The target was a DUF4440 domain-containing protein from Halobacteria, with the sequence: MATQTESNTELVRQYLAAFNDRDREALSELLAEDVVEHGIHDELHGVDELLEKLESHFEPFPDYSGTTETMVTEGDLVAVRYTVGGTHTGAYRDVEPTGHVAEWTGMAMYRIEDGEIAEVWLEEDRLELLEQLEVVDPPAHLRI

The starting design was a 66-residue minibinder, with the sequence: MELNLKDVKTKADLKLLRFYYFLYLAGKGKIKLSKEARYKLFNSLKEKYGDPSPEYLKKIEEVVDS

Predicted structure:
């Protein structure tokens, strides 16, 4: 019998694997119908909004995928530090394809309720992405 | 205590500033990892990006310890 901590960790692992497999059905089944994602600037509500944002990376980065660097589970919370990346071959917002391989990082925390992801807090290093695409320069004191 | 982008001197400092904002974002939703869990994430960042600047580290540890 798996502990609740082991079950919550495995659920998030399954979610992240489904993301890499582009398995929308699996992703949808692991998310609560009324899931909420909190970002610094925005809030997303419901499965369709979360998946639309997630899938928005596939056109600009057809090989978009992620790797878990660290995962910490505590009760109904699973926190993840991750790296994502891809090759920039489609338009990304108003940035024309650059052909660069980009790799950037983020952190997410998932709150699990009734075997589903009910809340997500996401902080992703978008500046790092833009630097990798060479459309902005890092501040001079951070170039190392 | 106040953390600003202009106080960031290295990439390690920048990653820790973003970690601080991640914890802050979660805290607005009244969700707070234990101190032990916060240090586990913090240490994984230091392993990847190296030690942050000493003065910056002091500022961040104050938040992680809270």
């Amino acid at each position: 019998m798996a502990t609740q901590t082991e079950s919550n960790t495995e659920l998030v692992r399954q979610y992240l694997a489904a993301f890499n497999d582009r398995d929308r059905e699996a992703l949808s089944e692991l998310l609560a119908e009324d899931v909420v994602e909190h970002g610094i600037h925005d809030e997303l509500h419901g499965v369709d909004e979360l998946l639309e944002k997630l899938e928005s990376h596939f056109e600009p980065f057809p090989d978009y995928s992620g790797t878990t660097e660290t995962m910490v589970t505590e009760g109904d919370l699973v926190a993840v530090r991750y790296t994502v990346g891809g090759t920039h071959t489609g338009a990304y917002r108003d940035v024309e394809p650059t052909g660069h391989v980009a790799e950037w990082t983020g952190m997410a925390m998932y709150r699990i309720e009734d075997g589903e992801i009910a809340e997500v807090w996401l902080e992703e290093d978008r500046l790092e992405l833009l630097e990798q695409l060479e459309v902005v320069d890092p501040p001079a004191h951070l170039r190392i | 205590m106040e953390l600003n982008l202009k106080d960031v001197k290295t990439k390690a400092d920048l990653k820790l500033l973003r970690f601080y904002y991640f914890l802050y974002l979660a805290g607005k939703g009244k969700i707070k990892l234990s101190k032990e869990a916060r240090y586990k994430l913090f240490n994984s960042l230091k392993e990847k990006y190296g030690d942050p600047s000493p003065e910056y580290l002091k500022k961040i540890e104050e938040v992680v310890d809270s």

Every structure and binding outcome described here was predicted by computation rather than measured.

The first mutant combined the binder swaps K15I, R18D, L33V and K40Q, and it ranked far lower than the starting design, which remained the baseline. In the binder's first helix, K15 had formed salt bridges with target D125 and E128, and R18 with target E123 and D125. Binder L33 had rested against target L77 and M109, and binder K40 against target V72. The mutant could not be placed reliably. Exchanging positive charges for a hydrocarbon and an acid probably suited the acidic patch poorly, although no one swap could be blamed.

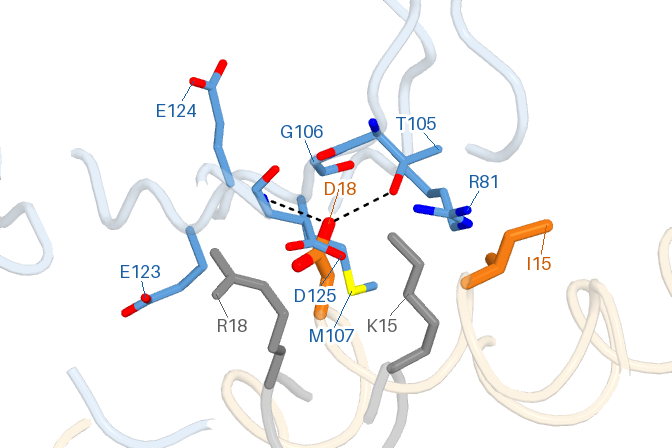
Binder swaps R18D and K15I near target T105, E123 and D125, with old side chains in gray, new ones in orange and target residues in blue. In every panel, a dashed line is a polar contact in that particular model; the discussion ignores those that don't recur across predictions.

K48Y, in the second helix, was predicted to impair binding. The lysine had formed a salt bridge with target E69 while lying close to the like charge of target R81, and the tyrosine mutant had no dependable position on the target. A site between opposite charges may suit a charged side chain better than an aromatic ring.

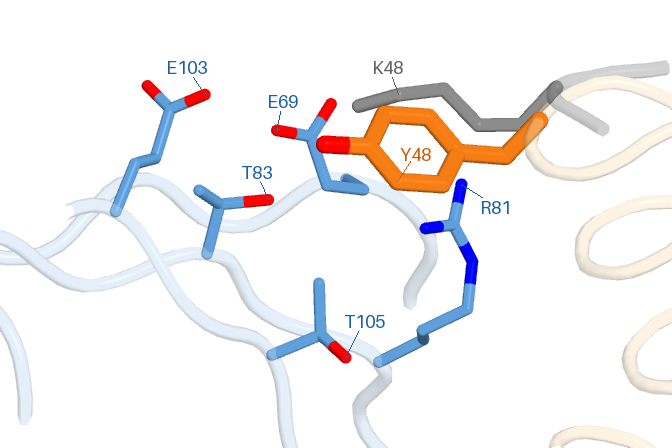
Binder swap K48Y beside target E69, R81 and T83.

One helical turn away, S44Y ranked far worse than the baseline. The serine had sat against target T70 and hydrogen-bonded to both T70 and R81, with its backbone also bonding to R81. With tyrosine, the arrangement of the complex became uncertain. Both side chains carry a hydroxyl, but tyrosine holds it much farther from the backbone, presumably too far for so close a junction.

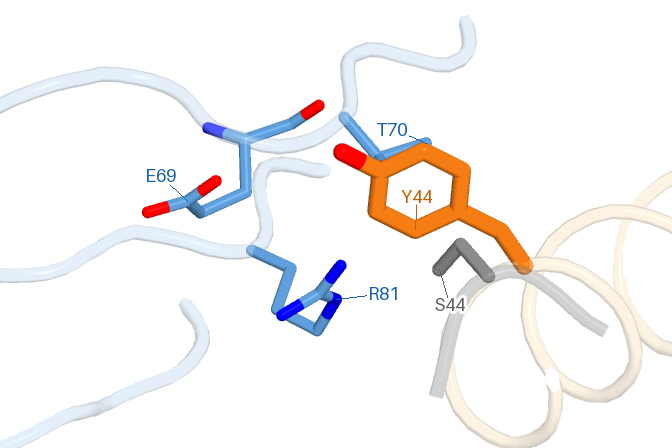
Binder swap S44Y, laid onto the baseline's pose, with target E69, T70 and R81.

The neighbouring swap L45I ranked higher and became the baseline. Isoleucine lay against target R81 just as leucine had, while binder L41 gained a contact with target M107. Because isoleucine branches closer to the backbone, it may have adjusted how the second helix settled on the target's sheet without changing its hydrophobic character.

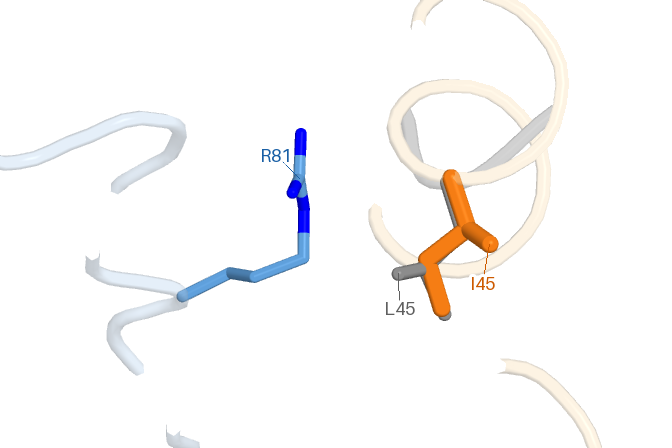
Binder swap L45I against target R81.

Tested alone on this baseline, K15I was predicted to bind worse. The lysine's hydrogen bond to target T105 and its salt bridges to D125 and E128 gave way to glancing contact with target T105 and M107. Binder R18 shifted its hydrogen bonding from the backbone of target E124 to T105, and binder L41 lost target M107. The rearrangement apparently did not compensate for removing a positive charge from beside the acidic patch.

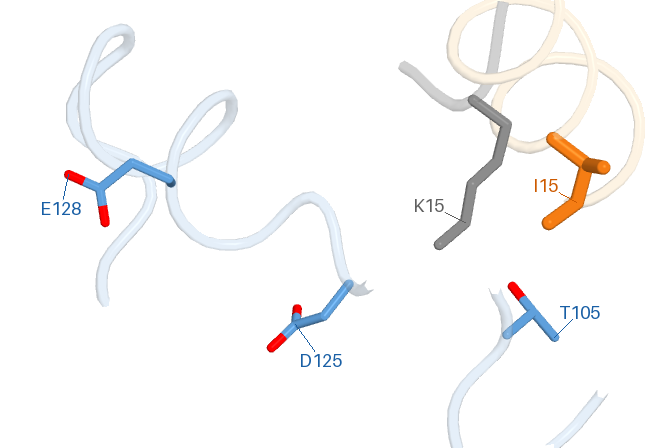
Binder swap K15I with target T105, D125 and E128.

The S44L mutant ranked far lower, and no trustworthy model of its complex emerged. Leucine is bulkier than serine and has no side-chain group that could bond to target T70 or R81. Together with the tyrosine result, this suggested that the position needed a residue both small and polar.

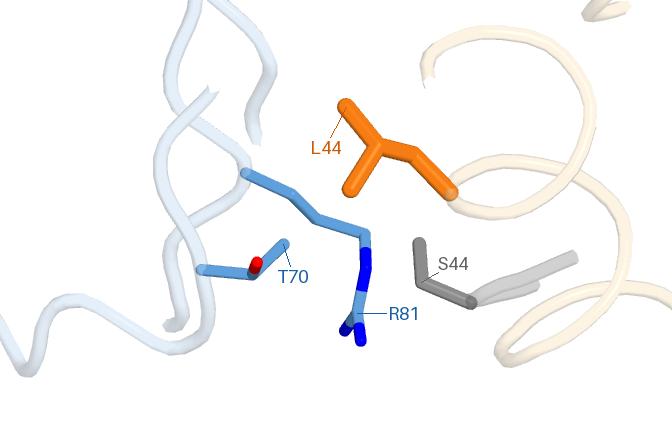
Binder swap S44L beside target T70 and R81.

K48L was predicted to impair binding severely. In the baseline, the lysine paired with target E69 and also hydrogen-bonded to target T83, whereas leucine only brushed target R81. Farther away, binder V8 lost its backbone hydrogen bond to target H141, and binder L41 parted from target M107. As with tyrosine, an uncharged side chain seemed a poor match for this charged surface.

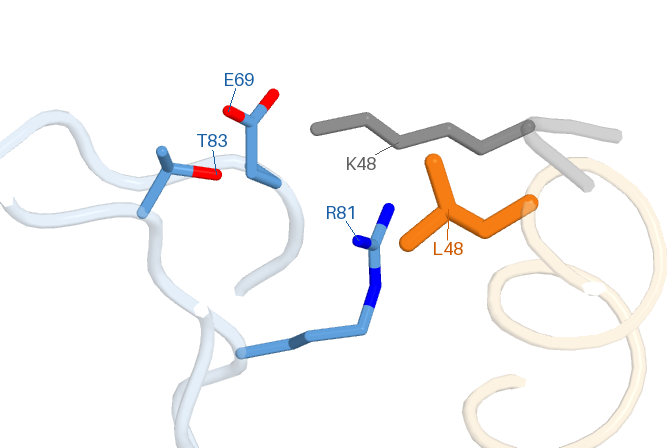
Binder swap K48L among target E69, R81 and T83.

A mutant carrying K9A, K15R, F19M and L33G ranked far worse. Binder K9 had only skimmed target H141 and L142, but K15 had engaged the acidic patch, F19 had covered target M107, and L33 had met target L77 and M109. The new contacts could not be assigned with confidence. Glycine would both remove hydrophobic bulk and loosen the loop between the helices, a plausible cause that could not be separated from the other swaps.

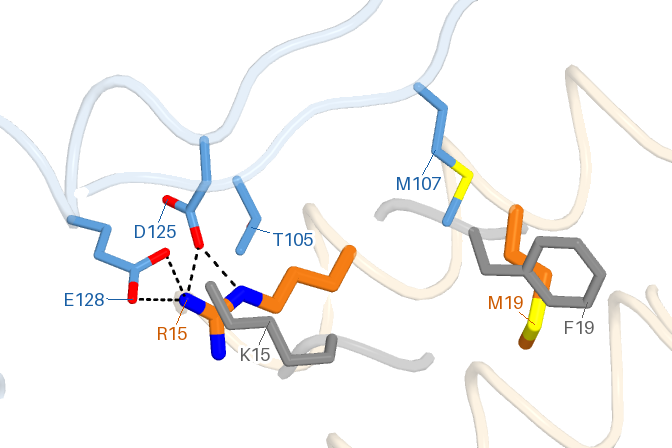
Binder swaps K15R and F19M near target T105, M107, D125 and E128.

With L33A alone, the design was predicted to bind far worse, and its placement on the target was unresolved. Alanine's methyl group could hardly replace the leucine's reach toward target L77 and M109. The result implied that this loop residue served as a hydrophobic anchor, and that shortening it could have contributed to the outcomes of the mutants containing L33V and L33G.

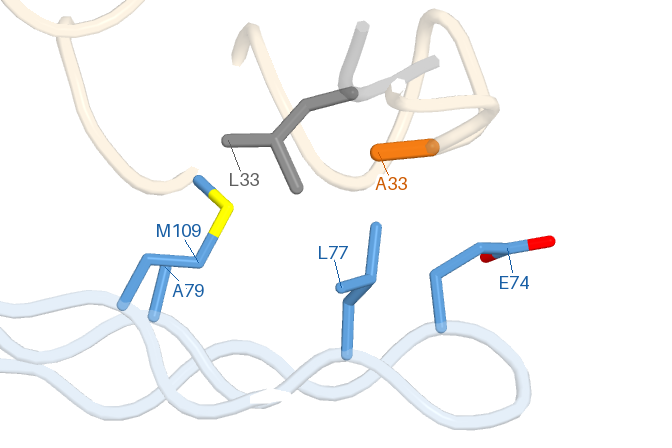
Binder swap L33A with target E74, L77, A79 and M109.

L41K, in the second helix, ranked far below the baseline. The leucine had nestled among target T70, V72 and M107, while the lysine mutant yielded no well-defined complex. Burying a charged amine in this largely nonpolar site would cost it its surrounding water, which probably explained the decline.

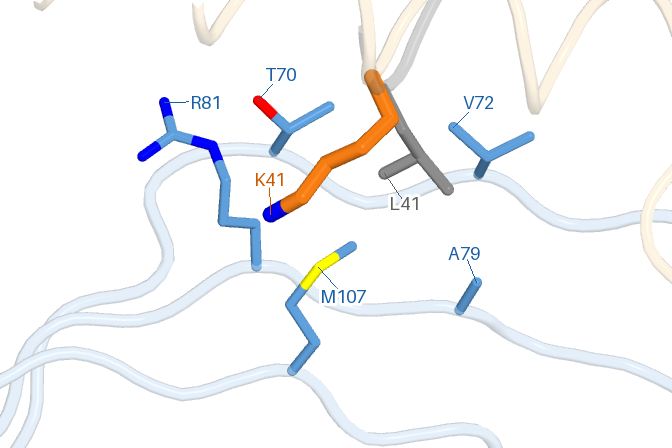
Binder swap L41K, laid onto the baseline's pose, with target T70, V72 and M107.

A26L, in the first helix, was predicted to improve binding and joined L45I in the baseline. Alanine had scarcely reached target M109 and W121, whereas leucine packed against both. Binder I31 gave up its own contact with target M109, but filling the space over these hydrophobic residues appeared to outweigh that loss.

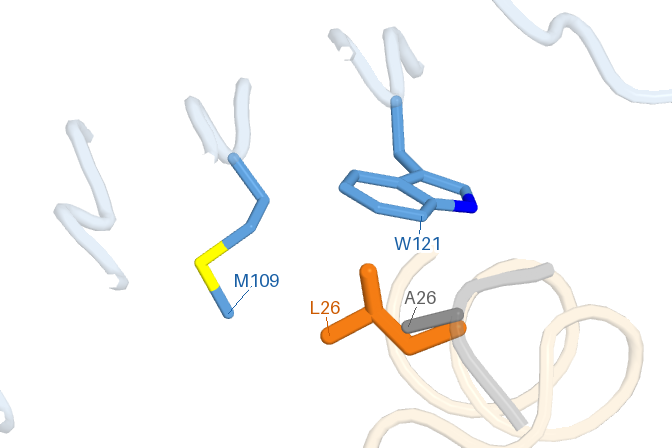
Binder swap A26L against target M109 and W121.

The charge reversal K48E left the ranking essentially unchanged, and the baseline kept its lysine. Glutamate traded the salt bridge with target E69 for one with target R81, and now had E69 as a like-charged neighbour. Set beside the tyrosine and leucine mutants, this suggested that the position accepted either sign of charge because the target offered a partner for each.

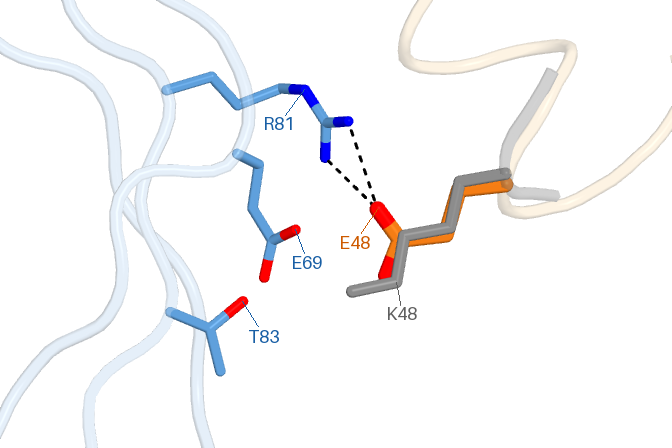
Binder swap K48E near target E69, R81 and T83.

Y24E ranked better and was carried forward. The tyrosine, in the first helix, had made only marginal contact with target I40, and the glutamate had no consistent partner on the target. The contacts therefore did not explain the gain.

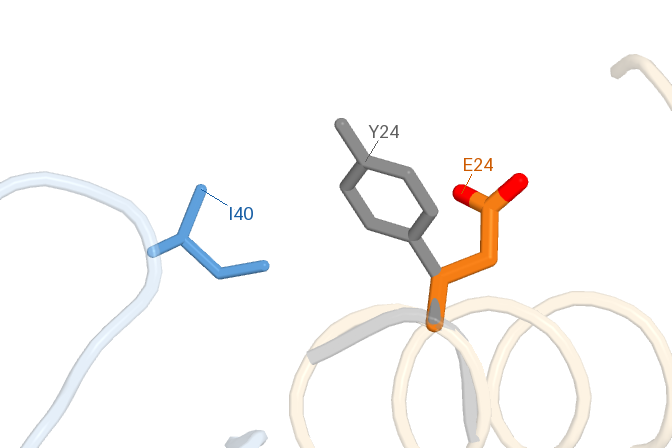
Binder swap Y24E near target I40.

Together, K11E, Y21L, L26M and Y49W were predicted to make binding far worse. Binder E11 brought a negative charge close to target E128, and L21 gave up the tyrosine's packing against target E123 for a faint contact with I40. Binder M26 still covered target M109 and W121, and W49 lay more fully on target R81 and T105 than the tyrosine had. Although binder R18 gained polar contacts with target T105 and E128, binder K15, L25 and L41 lost their links to target D125, L122 and M107, respectively. Repulsion and lost packing may both have contributed.

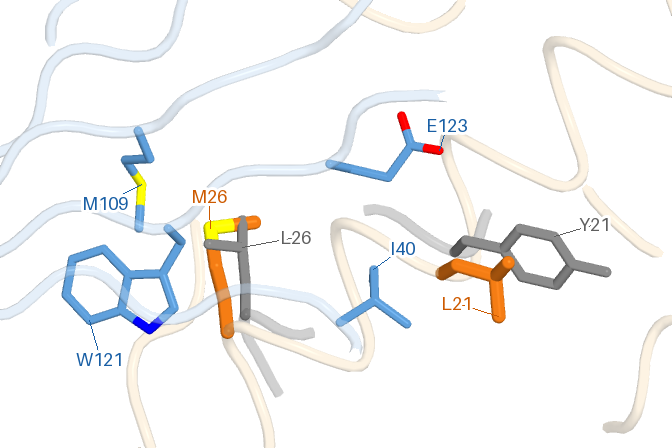
Binder swaps L26M and Y21L with target I40, M109, W121 and E123.

The combination of L14F, R18K, F19M and I45V ranked lower. Binder F14 made fuller contact with target L142, and M19 and V45 stayed on target M107 and R81, respectively. Binder K18 kept the salt bridge to target E123 but lacked arginine's contacts with the target's E124 backbone and D125. Binder L25 and L41 also came away from target L122 and M107. Preserving each side chain's chemical class thus seemed insufficient to preserve the fit.

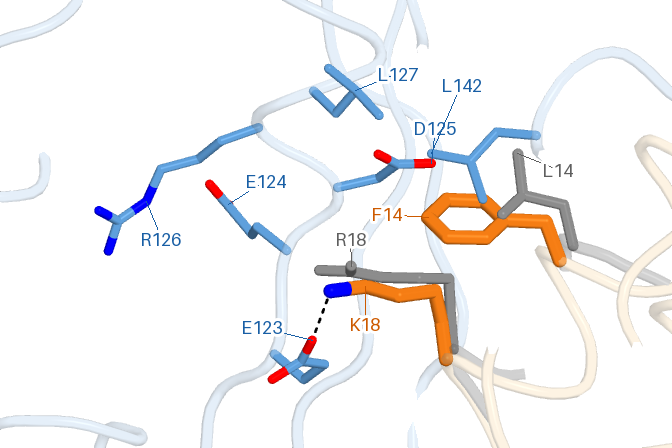
Binder swaps R18K and L14F near target E123, E124, D125 and L142.

A mutant with L14I, F19L, Y21F and K40R ranked far worse. Binder I14 grazed target D125 instead of L142, while the other new side chains kept their respective partners, target M107, E123 and V72. The losses lay elsewhere: the hydrogen bond from binder V8 to target H141, and the packing of binder L25 and L41 against target L122 and M107. The binder may have shifted as a whole, but the contacts did not reveal which swap was responsible.

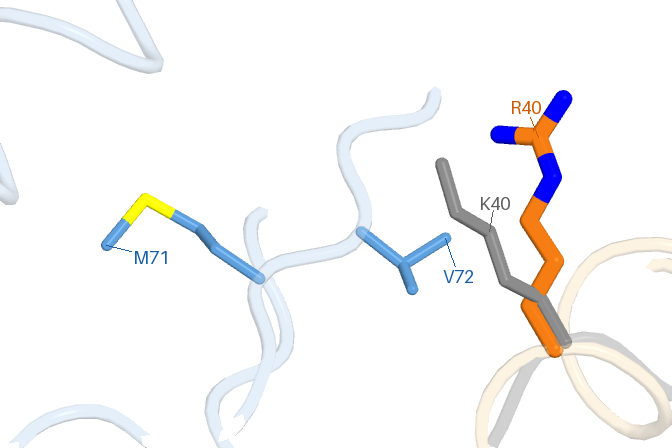
Binder swap K40R beside target M71 and V72.

L26I ranked about level with the baseline and was not adopted. Isoleucine covered target M109 and W121 as leucine had, and binder I31 regained its contact with target M109. Sufficient hydrophobic bulk appeared to matter more here than where the side chain branched.

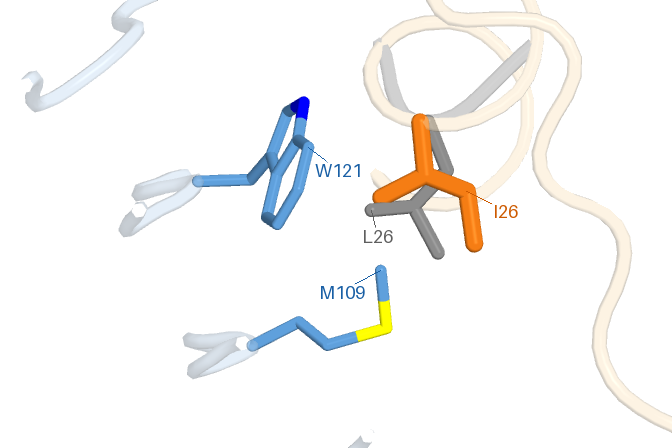
Binder swap L26I against target M109 and W121.

The mutant combining L14R, R18Y, L25K and K48E was predicted to bind better and became the baseline. Where binder L14 had hardly met target L142, arginine formed salt bridges with target D125 and E131 and lay along E128. Binder Y18 gave up the salt bridge to target E123 but rested on E124 and D125, hydrogen-bonding to the latter. Binder K25 kept leucine's packing against target W121 and L122, and added a salt bridge to target E123 and hydrogen bonds to the backbones of G39 and L122. Binder E48 again paired with target R81, while binder K15 lost its bridge to target D125.

Since K48E alone had been neutral on an earlier baseline, the gain probably arose in the first helix, where positive charge now spread more widely over the acidic patch. No single swap could be credited.

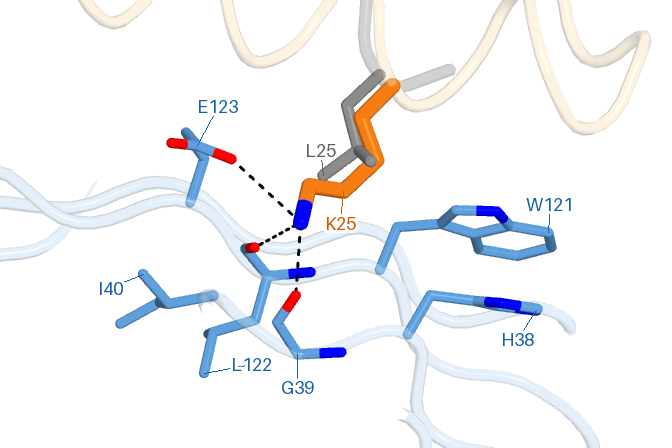
Binder swap L25K among target G39, W121, L122 and E123.

With K9M, K15I, L41A and S44D, the design ranked far lower, and the baseline was retained. The mutant had no reliable binding mode. Binder K9 had been peripheral, but K15 had bonded to target T105 and E128, L41 had lain against target V72 and M107, and S44 had bonded to target T70 and R81. Single swaps at binder positions 15, 41 and 44 had each lowered the ranking, so several losses may have combined.

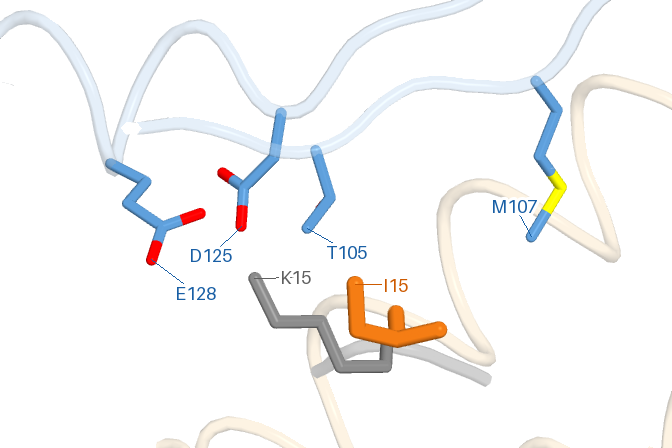
Binder swap K15I near target T105, M107, D125 and E128.

The best design overall carried L14R, R18Y, Y24E, L25K, A26L, L45I and K48E. It ranked far higher than the starting design, and its interface was predicted with confidence.

Its sequence was: MELNLKDVKTKADRKLLYFYYFLEKLGKGKIKLSKEARYKLFNSIKEEYGDPSPEYLKKIEEVVDS

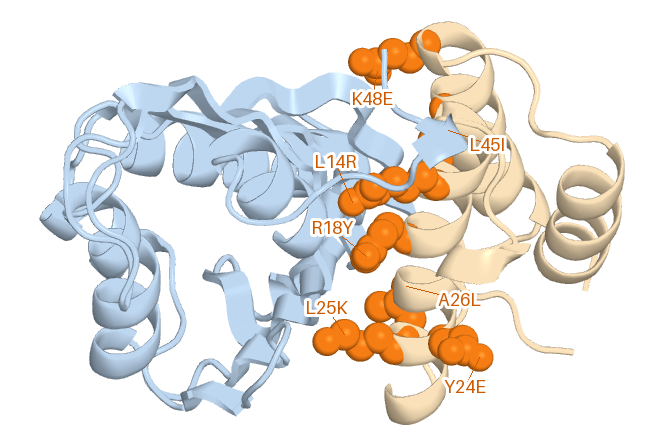
The whole final complex, with the target in pale blue, the binder in pale orange and side chains that differ from the start as orange spheres.

Taken together, the predictions favored a binder that laid hydrophobic side chains across the target's sheet, over V72, L77, M107, M109 and W121. Binder F19, F22, I31, L33 and L41 supplied this surface, along with leucine or isoleucine at position 26, although F22 and I31 were never varied and F19 changed only alongside other swaps. Opposite the target's acidic E123, D125, E128 and E131, they favored long, positively charged side chains at binder positions 14, 15 and 25, accompanied by tyrosine at 18. Of these, only position 15 was tested alone.

Near target T70 and R81, the predictions preferred a small, hydrogen-bonding serine at binder position 44, isoleucine over leucine at 45, and a charge of either sign at 48. They also preferred glutamate to tyrosine at binder position 24, for no reason evident at the interface. The binder changes they argued against were shortening L33, putting a charge at 41, enlarging S44, and replacing the charge at 15 or 48 with a hydrophobic side chain. Less certainly, they also disfavored acidic residues facing the target's acidic patch.